Biochemist: The target is the Fe-S cluster protector protein from a Chloroflexota bacterium: MTETHDVACSRCGRTAAGIAEPPVAGDVGQLVYDHVCRECWSEWFEQSVNVINHHGLNPALREHRLQLYEIMKEFLNIPGRTPSQ

The starting minibinder is: GEVVDYLYRIVEKALKVVFDVIRNAPPDEEVYRFIERVREELVELLKRLIDETEDEEVAAALSEILKEFKYLFEILFRMFREKRRERRRRR

Predicted starting complex, target first:
Amino acid sequence: MTETHDVACSRCGRTAAGIAEPPVAGDVGQLVYDHVCRECWSEWFEQSVNVINHHGLNPALREHRLQLYEIMKEFLNIPGRTPSQ
Amino acid sequence: GEVVDYLYRIVEKALKVVFDVIRNAPPDEEVYRFIERVREELVELLKRLIDETEDEEVAAALSEILKEFKYLFEILFRMFREKRRERRRRR
């Protein structure tokens, strides 16, 4: 059984269990792993469907995935810089 | 390189097909199994290619594609389940 790690969650502020591995590619995935608790990640996952529908995003399109990731960082209150766009 | 770009485009096409199916088809068990099979086949393909390549940069790039694909597919599965949930409330 993979041991979980605790994070000081950037969104809710609680020290709570994080997710077992980076859930998305790149620097964003590492930031989520380091800073977001499992509960807040789950809330983003539920919200992401609404984001896609509201903004008319198509996950097959790279530009739309980048937009989705920017919205994710804002929702999760993740600090840091978006590389190159 | 070019092989990584080619595989990324294949993954994008698979995402497009699945996304279109979720939006247009009734959310029944056969659609669920189709979506799951697409995910399973692409995950297996990417894992095999990662294991077979000797180029560390290619392996790393494919691993990033695999991670992104898994994430986006989980969103697609969620969209499918929400569509099924809405259909039940309207009956």
């Amino acid at each position: 059984m993979t041991e979980t790690h605790d994070v000081a969650c950037s969104r809710c502020g609680r020290t709570a269990a994080g997710i077992a591995e980076p859930p998305v590619a790149g620097d964003v995935g590492q930031l989520v792993y380091d800073h977001v608790c499992r509960e807040c990640w789950s809330e983003w996952f539920e919200q992401s469907v609404n984001v896609i529908n509201h903004h008319g995003l198509n996950p097959a399109l790279r530009e739309h995935r980048l937009q989705l990731y920017e919205i994710m960082k804002e929702f999760l209150n993740i600090p840091g810089r978006t590389p190159s766009q | 390189g070019e092989v990584v770009d080619y595989l990324y485009r294949i993954v994008e096409k698979a995402l497009k097909v699945v996304f279109d199916v979720i939006r247009n088809a009734p959310p029944d068990e056969e659609v669920y199994r189709f979506i799951e099979r697409v995910r399973e086949e692409l995950v297996e393909l990417l894992k095999r290619l990662i294991d077979e390549t000797e180029d560390e940069e290619v392996a790393a790039a494919l691993s990033e594609i695999l991670k992104e694909f898994k994430y986006l597919f989980e969103i697609l599965f969620r969209m499918f389940r929400e569509k099924r949930r809405e259909r039940r409330r309207r009956r």

Structural biologist: All structures and outcomes here come from computation, and no affinity is measured.

Biochemist: The first candidate is K16Y+E74P. Binder K16 only grazes target A60, and binder E74 rests against target F45. What happens?

Structural biologist: It underperforms in silico, with no reliable bound structure. Proline lacks the backbone NH that a helix needs and may distort helix 3, though the tyrosine could also contribute.

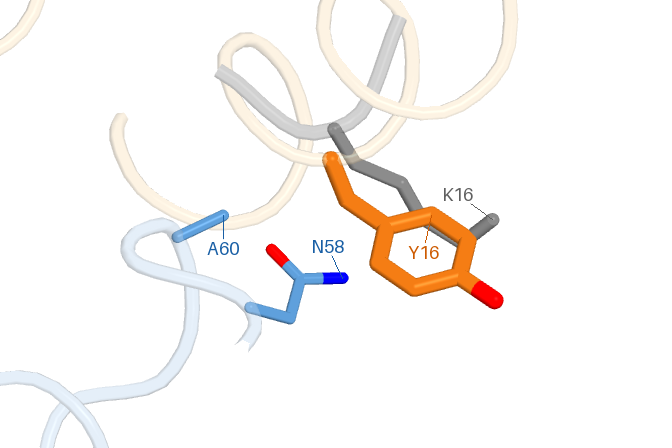
K16Y near target N58 and A60, with the old side chain gray, the new one orange and target residues blue. In every panel, a dashed line is a polar contact in that particular model; the discussion ignores those that don't recur across predictions.

Biochemist: Next is E12D+Y71L. Binder E12 lies against target R65 and forms a salt bridge with it. Binder Y71 touches target V24, W41, F45 and Y69 and hydrogen-bonds to W44.

Structural biologist: The pair is predicted to be neutral, so the parent, our best design so far, stays. D12 keeps the salt bridge, and L71 still meets target W41 and F45. Binder Y8 and E64 lose hydrogen bonds, while K67 gains one to the target's P22 backbone. The tyrosine seems dispensable.

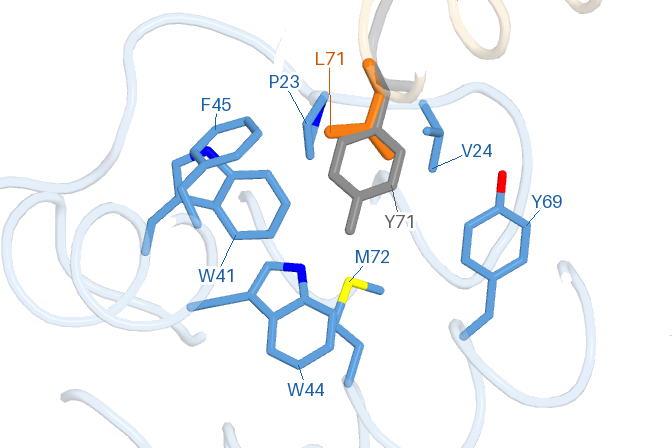
Y71L among target V24, W41, W44, F45 and Y69.

Biochemist: What about I75F+R78Q? Binder I75 sits against target F45 and S48, and R78 against target E46 and V49.

Structural biologist: Predicted affinity falls, and the binder has no dependable placement. Phenylalanine may crowd the target helix, and glutamine removes a positive charge near target E46, but their effects can't be separated.

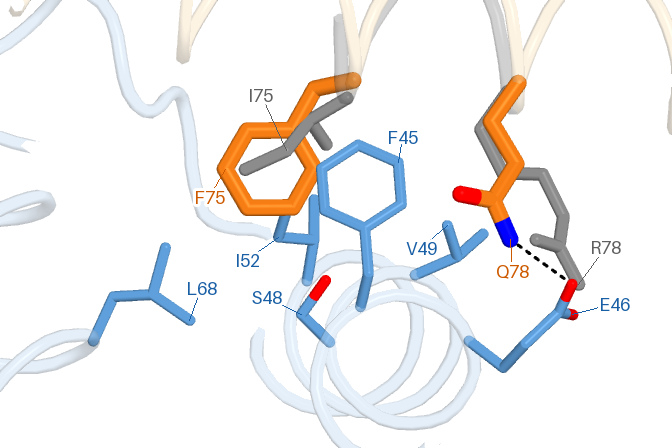
I75F+R78Q beside target F45, E46, S48 and V49.

Biochemist: Y71W+R78N changes the binder tyrosine by target W41 and the binder arginine by target E46 and V49.

Structural biologist: Predicted affinity holds steady, and the parent is kept. W71 contacts target V24, W41, L68 and Y69, while N78 meets target F45 and V49. Position 71 apparently accepts hydrophobic side chains of quite different sizes.

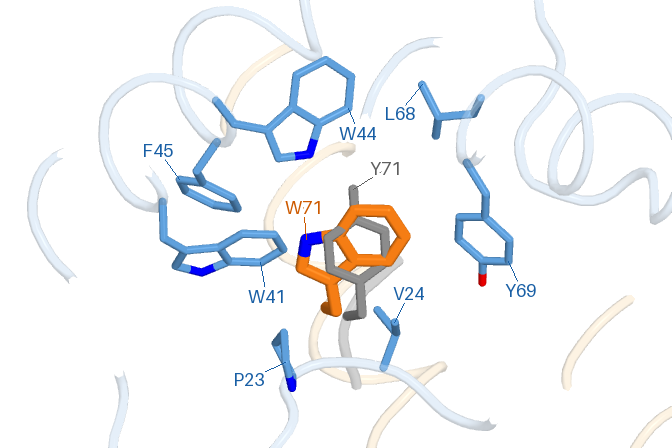
Y71W among target V24, W41, L68 and Y69.

Biochemist: In E12Q+E64M, binder E12 is the partner of target R65, while E64 touches target A25 and hydrogen-bonds to the G26 backbone.

Structural biologist: This underperforms badly in silico, leaving the binding mode unresolved. Glutamine has glutamate's length without its charge, so losing the salt bridge is a plausible cause. Methionine also can't replace the hydrogen bond.

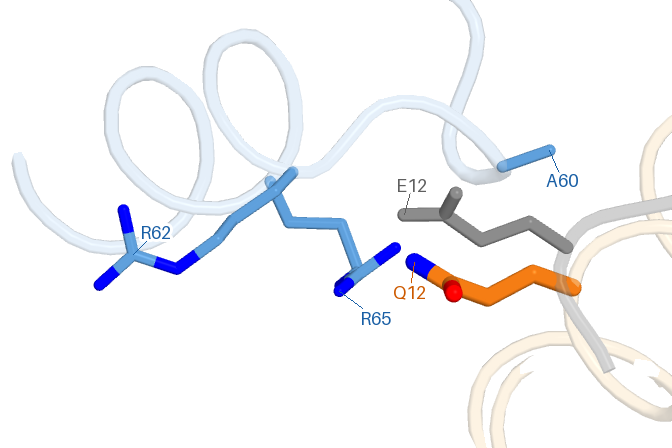
E12Q near target A60, R62 and R65.

Biochemist: And E12K+E74D, replacing the binder glutamates beside target R65 and F45?

Structural biologist: Predicted affinity falls sharply, and no credible complex emerges. Lysine would bring a positive charge up to target R65. Aspartate, which favors helices less than glutamate, may add to the cost.

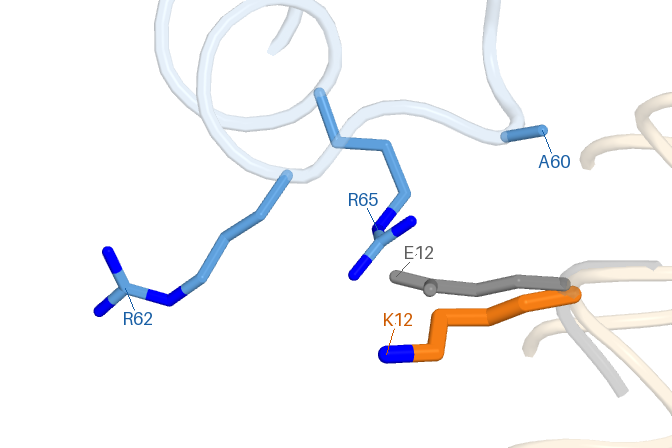
E12K near target R62 and R65.

Biochemist: Then comes E12A+E68Q. Both binder glutamates form salt bridges with target R65, and E68 also hydrogen-bonds to target Y69.

Structural biologist: The pair is predicted to be strongly deleterious, with no trustworthy arrangement of the chains. Target R65 would lose its acidic partners, which probably matters, although they need not be equally important.

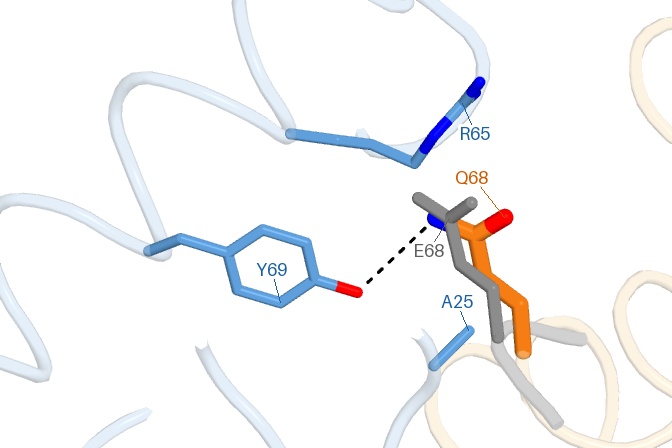
E68Q near target A25, R65 and Y69.

Biochemist: How does F19R+E64M fare? Binder F19 lies on target N58 and P59, and E64 by target A25 and G26.

Structural biologist: It underperforms in silico, and where it would sit is uncertain. Aromatic rings stack well on proline, so a flexible, charged arginine may suit that loop poorly. E64M is again in an underperforming pair, so it could be responsible too.

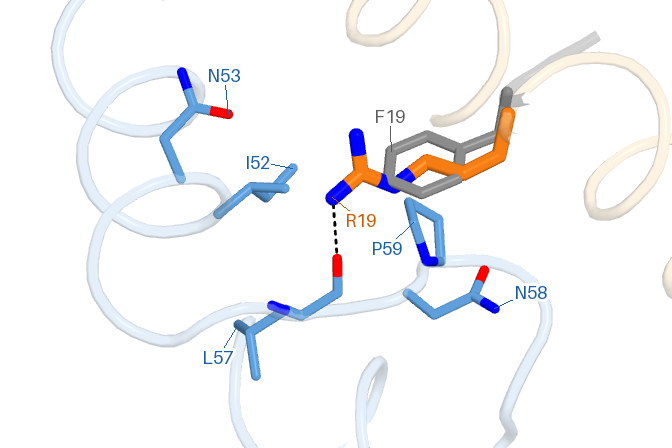
F19R beside target I52, N58 and P59.

Biochemist: In R39T+L72M, binder R39, on helix 2, has no consistent target contact, while binder L72 leans on target R65.

Structural biologist: Predicted affinity rises, and this becomes the parent. Binder M72 reaches target L68 and Y69 as well as R65, and binder E68 now lies against R65 but loses its hydrogen bond to Y69. T39 stays off the interface, so the longer, flexible methionine is the likelier explanation, though it isn't tested alone.

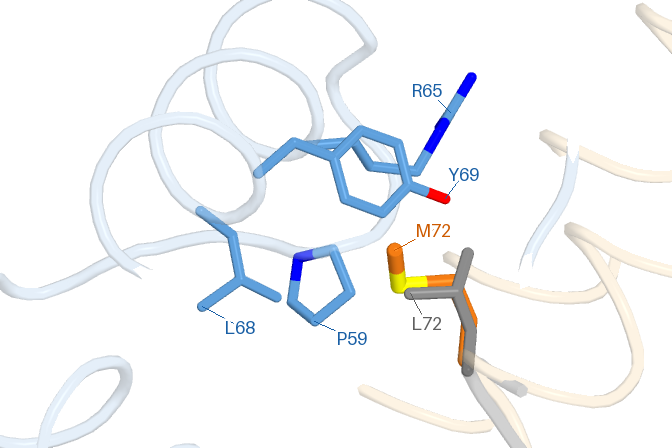
L72M among target R65, L68 and Y69.

Biochemist: Next, L15K+R78M. Binder L15 touches target A60. In this parent, R78 lies along target F45, E46 and V49, with a salt bridge to E46.

Structural biologist: These are predicted to be deleterious. K15 still touches target A60 but puts a positive charge near R65, and binder Y8 loses its hydrogen bond to that arginine. M78 keeps target F45 and V49 but gives up E46. Since N78 was tolerated earlier, I lean toward repulsion from the lysine.

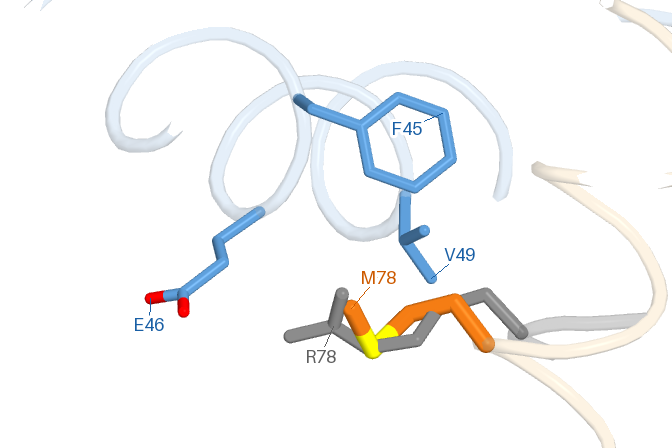
R78M beside target F45, E46 and V49.

Biochemist: What about E68N+Y71L? Binder E68 touches target R65 and pairs with its charge. Y71 still sits among target V24, W41, F45 and Y69, hydrogen-bonded to W44.

Structural biologist: It outperforms the parent in silico, and both mutations carry forward. N68 hydrogen-bonds to the target's A25 backbone, and L71 contacts target W41 and F45. Binder K67 gains a hydrogen bond to the target's P22 backbone, while E64 loses its bond to G26. Helix 3 may fit this loop better, and the salt bridge from position 68 appears expendable.

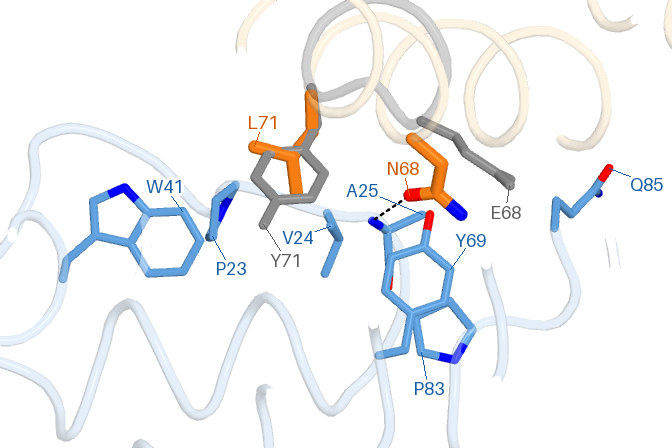
Y71L+E68N near target V24, A25, W41 and Y69.

Biochemist: Now E12D+L15I, where binder E12 pairs with target R65 and L15 touches target A60.

Structural biologist: Predicted affinity falls steeply. Yet D12 keeps the salt bridge, and I15 touches target P59 and A60. The packing of position 12 against R65 and binder Y8's hydrogen bond to it disappear, but they also did in the neutral E12D candidate, so contacts don't explain the size of this drop.

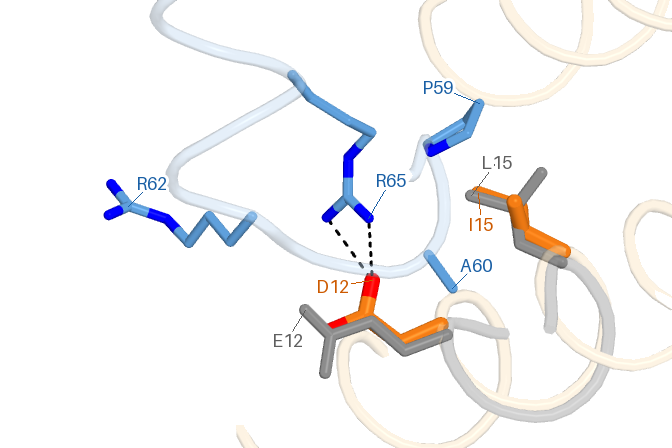
L15I+E12D near target P59, A60 and R65.

Biochemist: E12F+N68L changes the binder residues that engage target R65 and the A25 backbone.

Structural biologist: It underperforms by a wide margin in silico, without a convincing bound structure. Neither hydrophobic side chain can supply the salt bridge or hydrogen bond it replaces, which likely accounts for the loss.

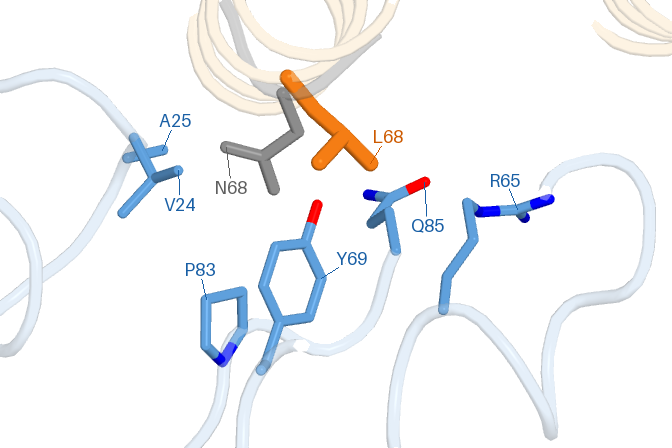
N68L overlaid on the parent's pose, near target A25, R65 and Y69.

Biochemist: And L71R+E74D? Binder L71 contacts target W41 and F45, and E74 also touches F45.

Structural biologist: The combination is predicted to be highly deleterious, and its docking is unreliable. Arginine would push a charge into a hydrophobic patch that accepts tyrosine, tryptophan and leucine. E74D also appeared in an earlier steep drop, so it remains a suspect.

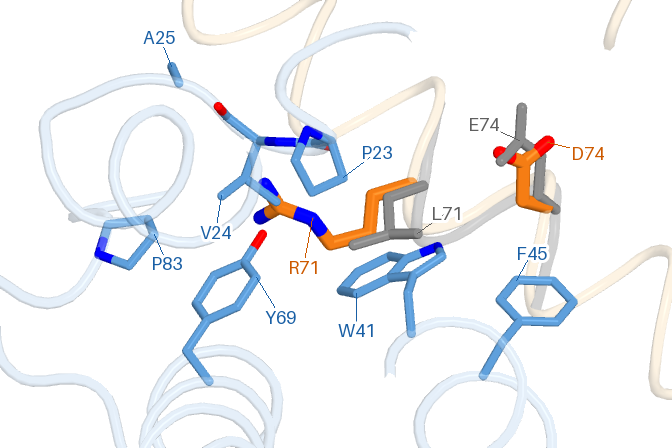
L71R+E74D overlaid on the parent's pose, near target V24, W41 and F45.

Biochemist: In E40R+E74A, binder E40 has no lasting target contact, and E74 rests on target F45.

Structural biologist: This is predicted to be beneficial and becomes the parent. A74 still touches target F45, and R40 stays off the interface, so contacts say little. Alanine favors helices, unlike proline or aspartate, and removes a charge beside the ring. Both mutations also make the binder more positive, which could contribute.

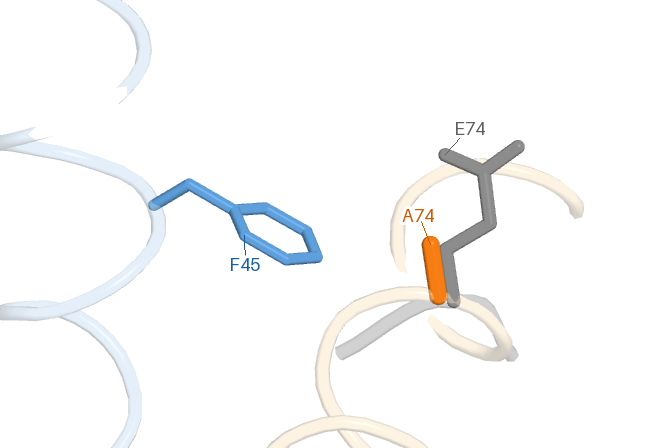
E74A beside target F45.

Biochemist: Next is Y8Q+F69S. Binder Y8 hydrogen-bonds to target R65 and touches Q85, while binder F69 lies against R65.

Structural biologist: Predicted affinity rises, so both are kept. Q8 touches and hydrogen-bonds to target Q85, and S69 makes no regular contact. Binder F19 gains target I52, while L71 loses target F45. Removing the bulky rings near R65 may let the binder settle differently, but neither mutation can be credited alone.

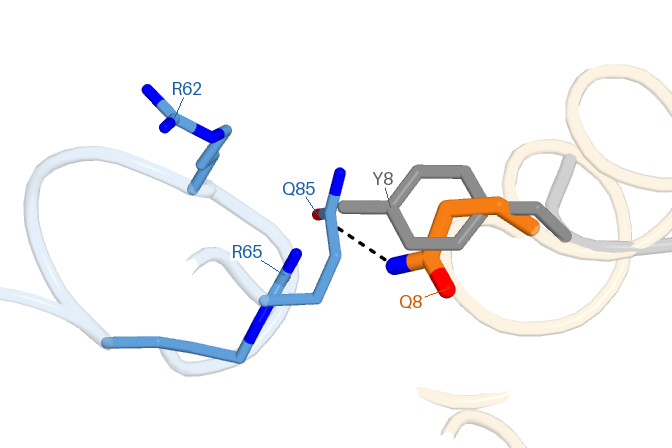
Y8Q near target R62, R65 and Q85.

Biochemist: What does E12D+L15I do in this parent? Binder E12 still pairs with target R65, and L15 now touches target P59 and A60.

Structural biologist: It underperforms in silico. D12 keeps the salt bridge without the packing, I15 keeps leucine's contacts, and binder L71 regains target F45, but Q8 loses its hydrogen bond to target Q85. Aspartate's shorter reach or isoleucine's branching near the backbone may shift helix 1.

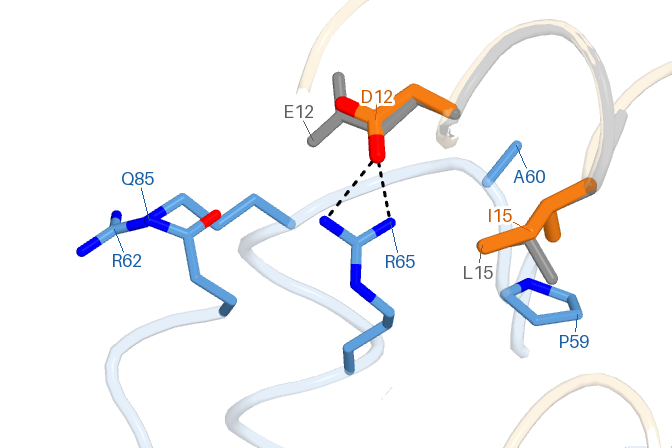
L15I+E12D near target P59, A60, R65 and Q85.

Biochemist: Which design is best overall?

Structural biologist: The one carrying Y8Q+R39T+E40R+E68N+F69S+Y71L+L72M+E74A. It far outperforms the start in silico, with a confidently predicted interface: GEVVDYLQRIVEKALKVVFDVIRNAPPDEEVYRFIERVTRELVELLKRLIDETEDEEVAAALSEILKNSKLMFAILFRMFREKRRERRRRR

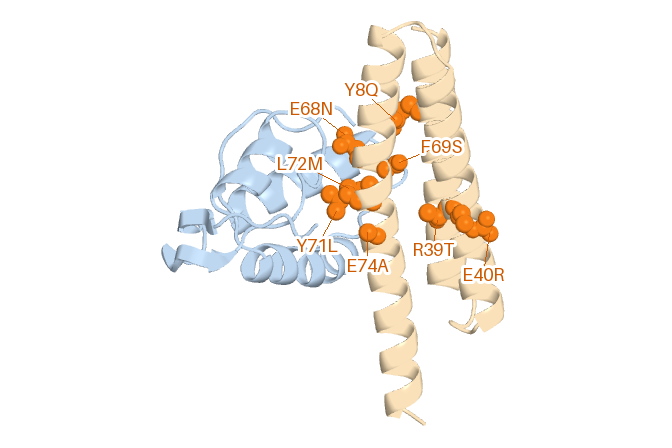
The final complex, with the target pale blue, the binder pale orange and side chains that differ from the start as orange spheres.

Biochemist: So what does this target want from a binder?

Structural biologist: On binder helix 1, the predictions favor glutamate at 12, facing target R65. Every candidate removing that negative charge underperforms, though always alongside another mutation. They also favor leucine at 15 and phenylalanine at 19 against the target loop around P59, and glutamine at 8 for target Q85.

On binder helix 3, they favor K67 and N68 hydrogen-bonding to the target backbone at P22 and A25, with E64 alongside. Hydrophobic side chains carry the middle: L71 on target V24 and W41, M72 on target R65, L68 and Y69, and I75 and M79 along the target helix from F45 to I52. Alanine suits binder position 74, and R78 pairs with target E46, though it seems replaceable.

The predictions argue against positive charge at binder 12 or 15, arginine at 19 or 71, proline or aspartate at 74, and combining E12D with L15I. Because the mutations come in pairs, each single-position preference remains an inference.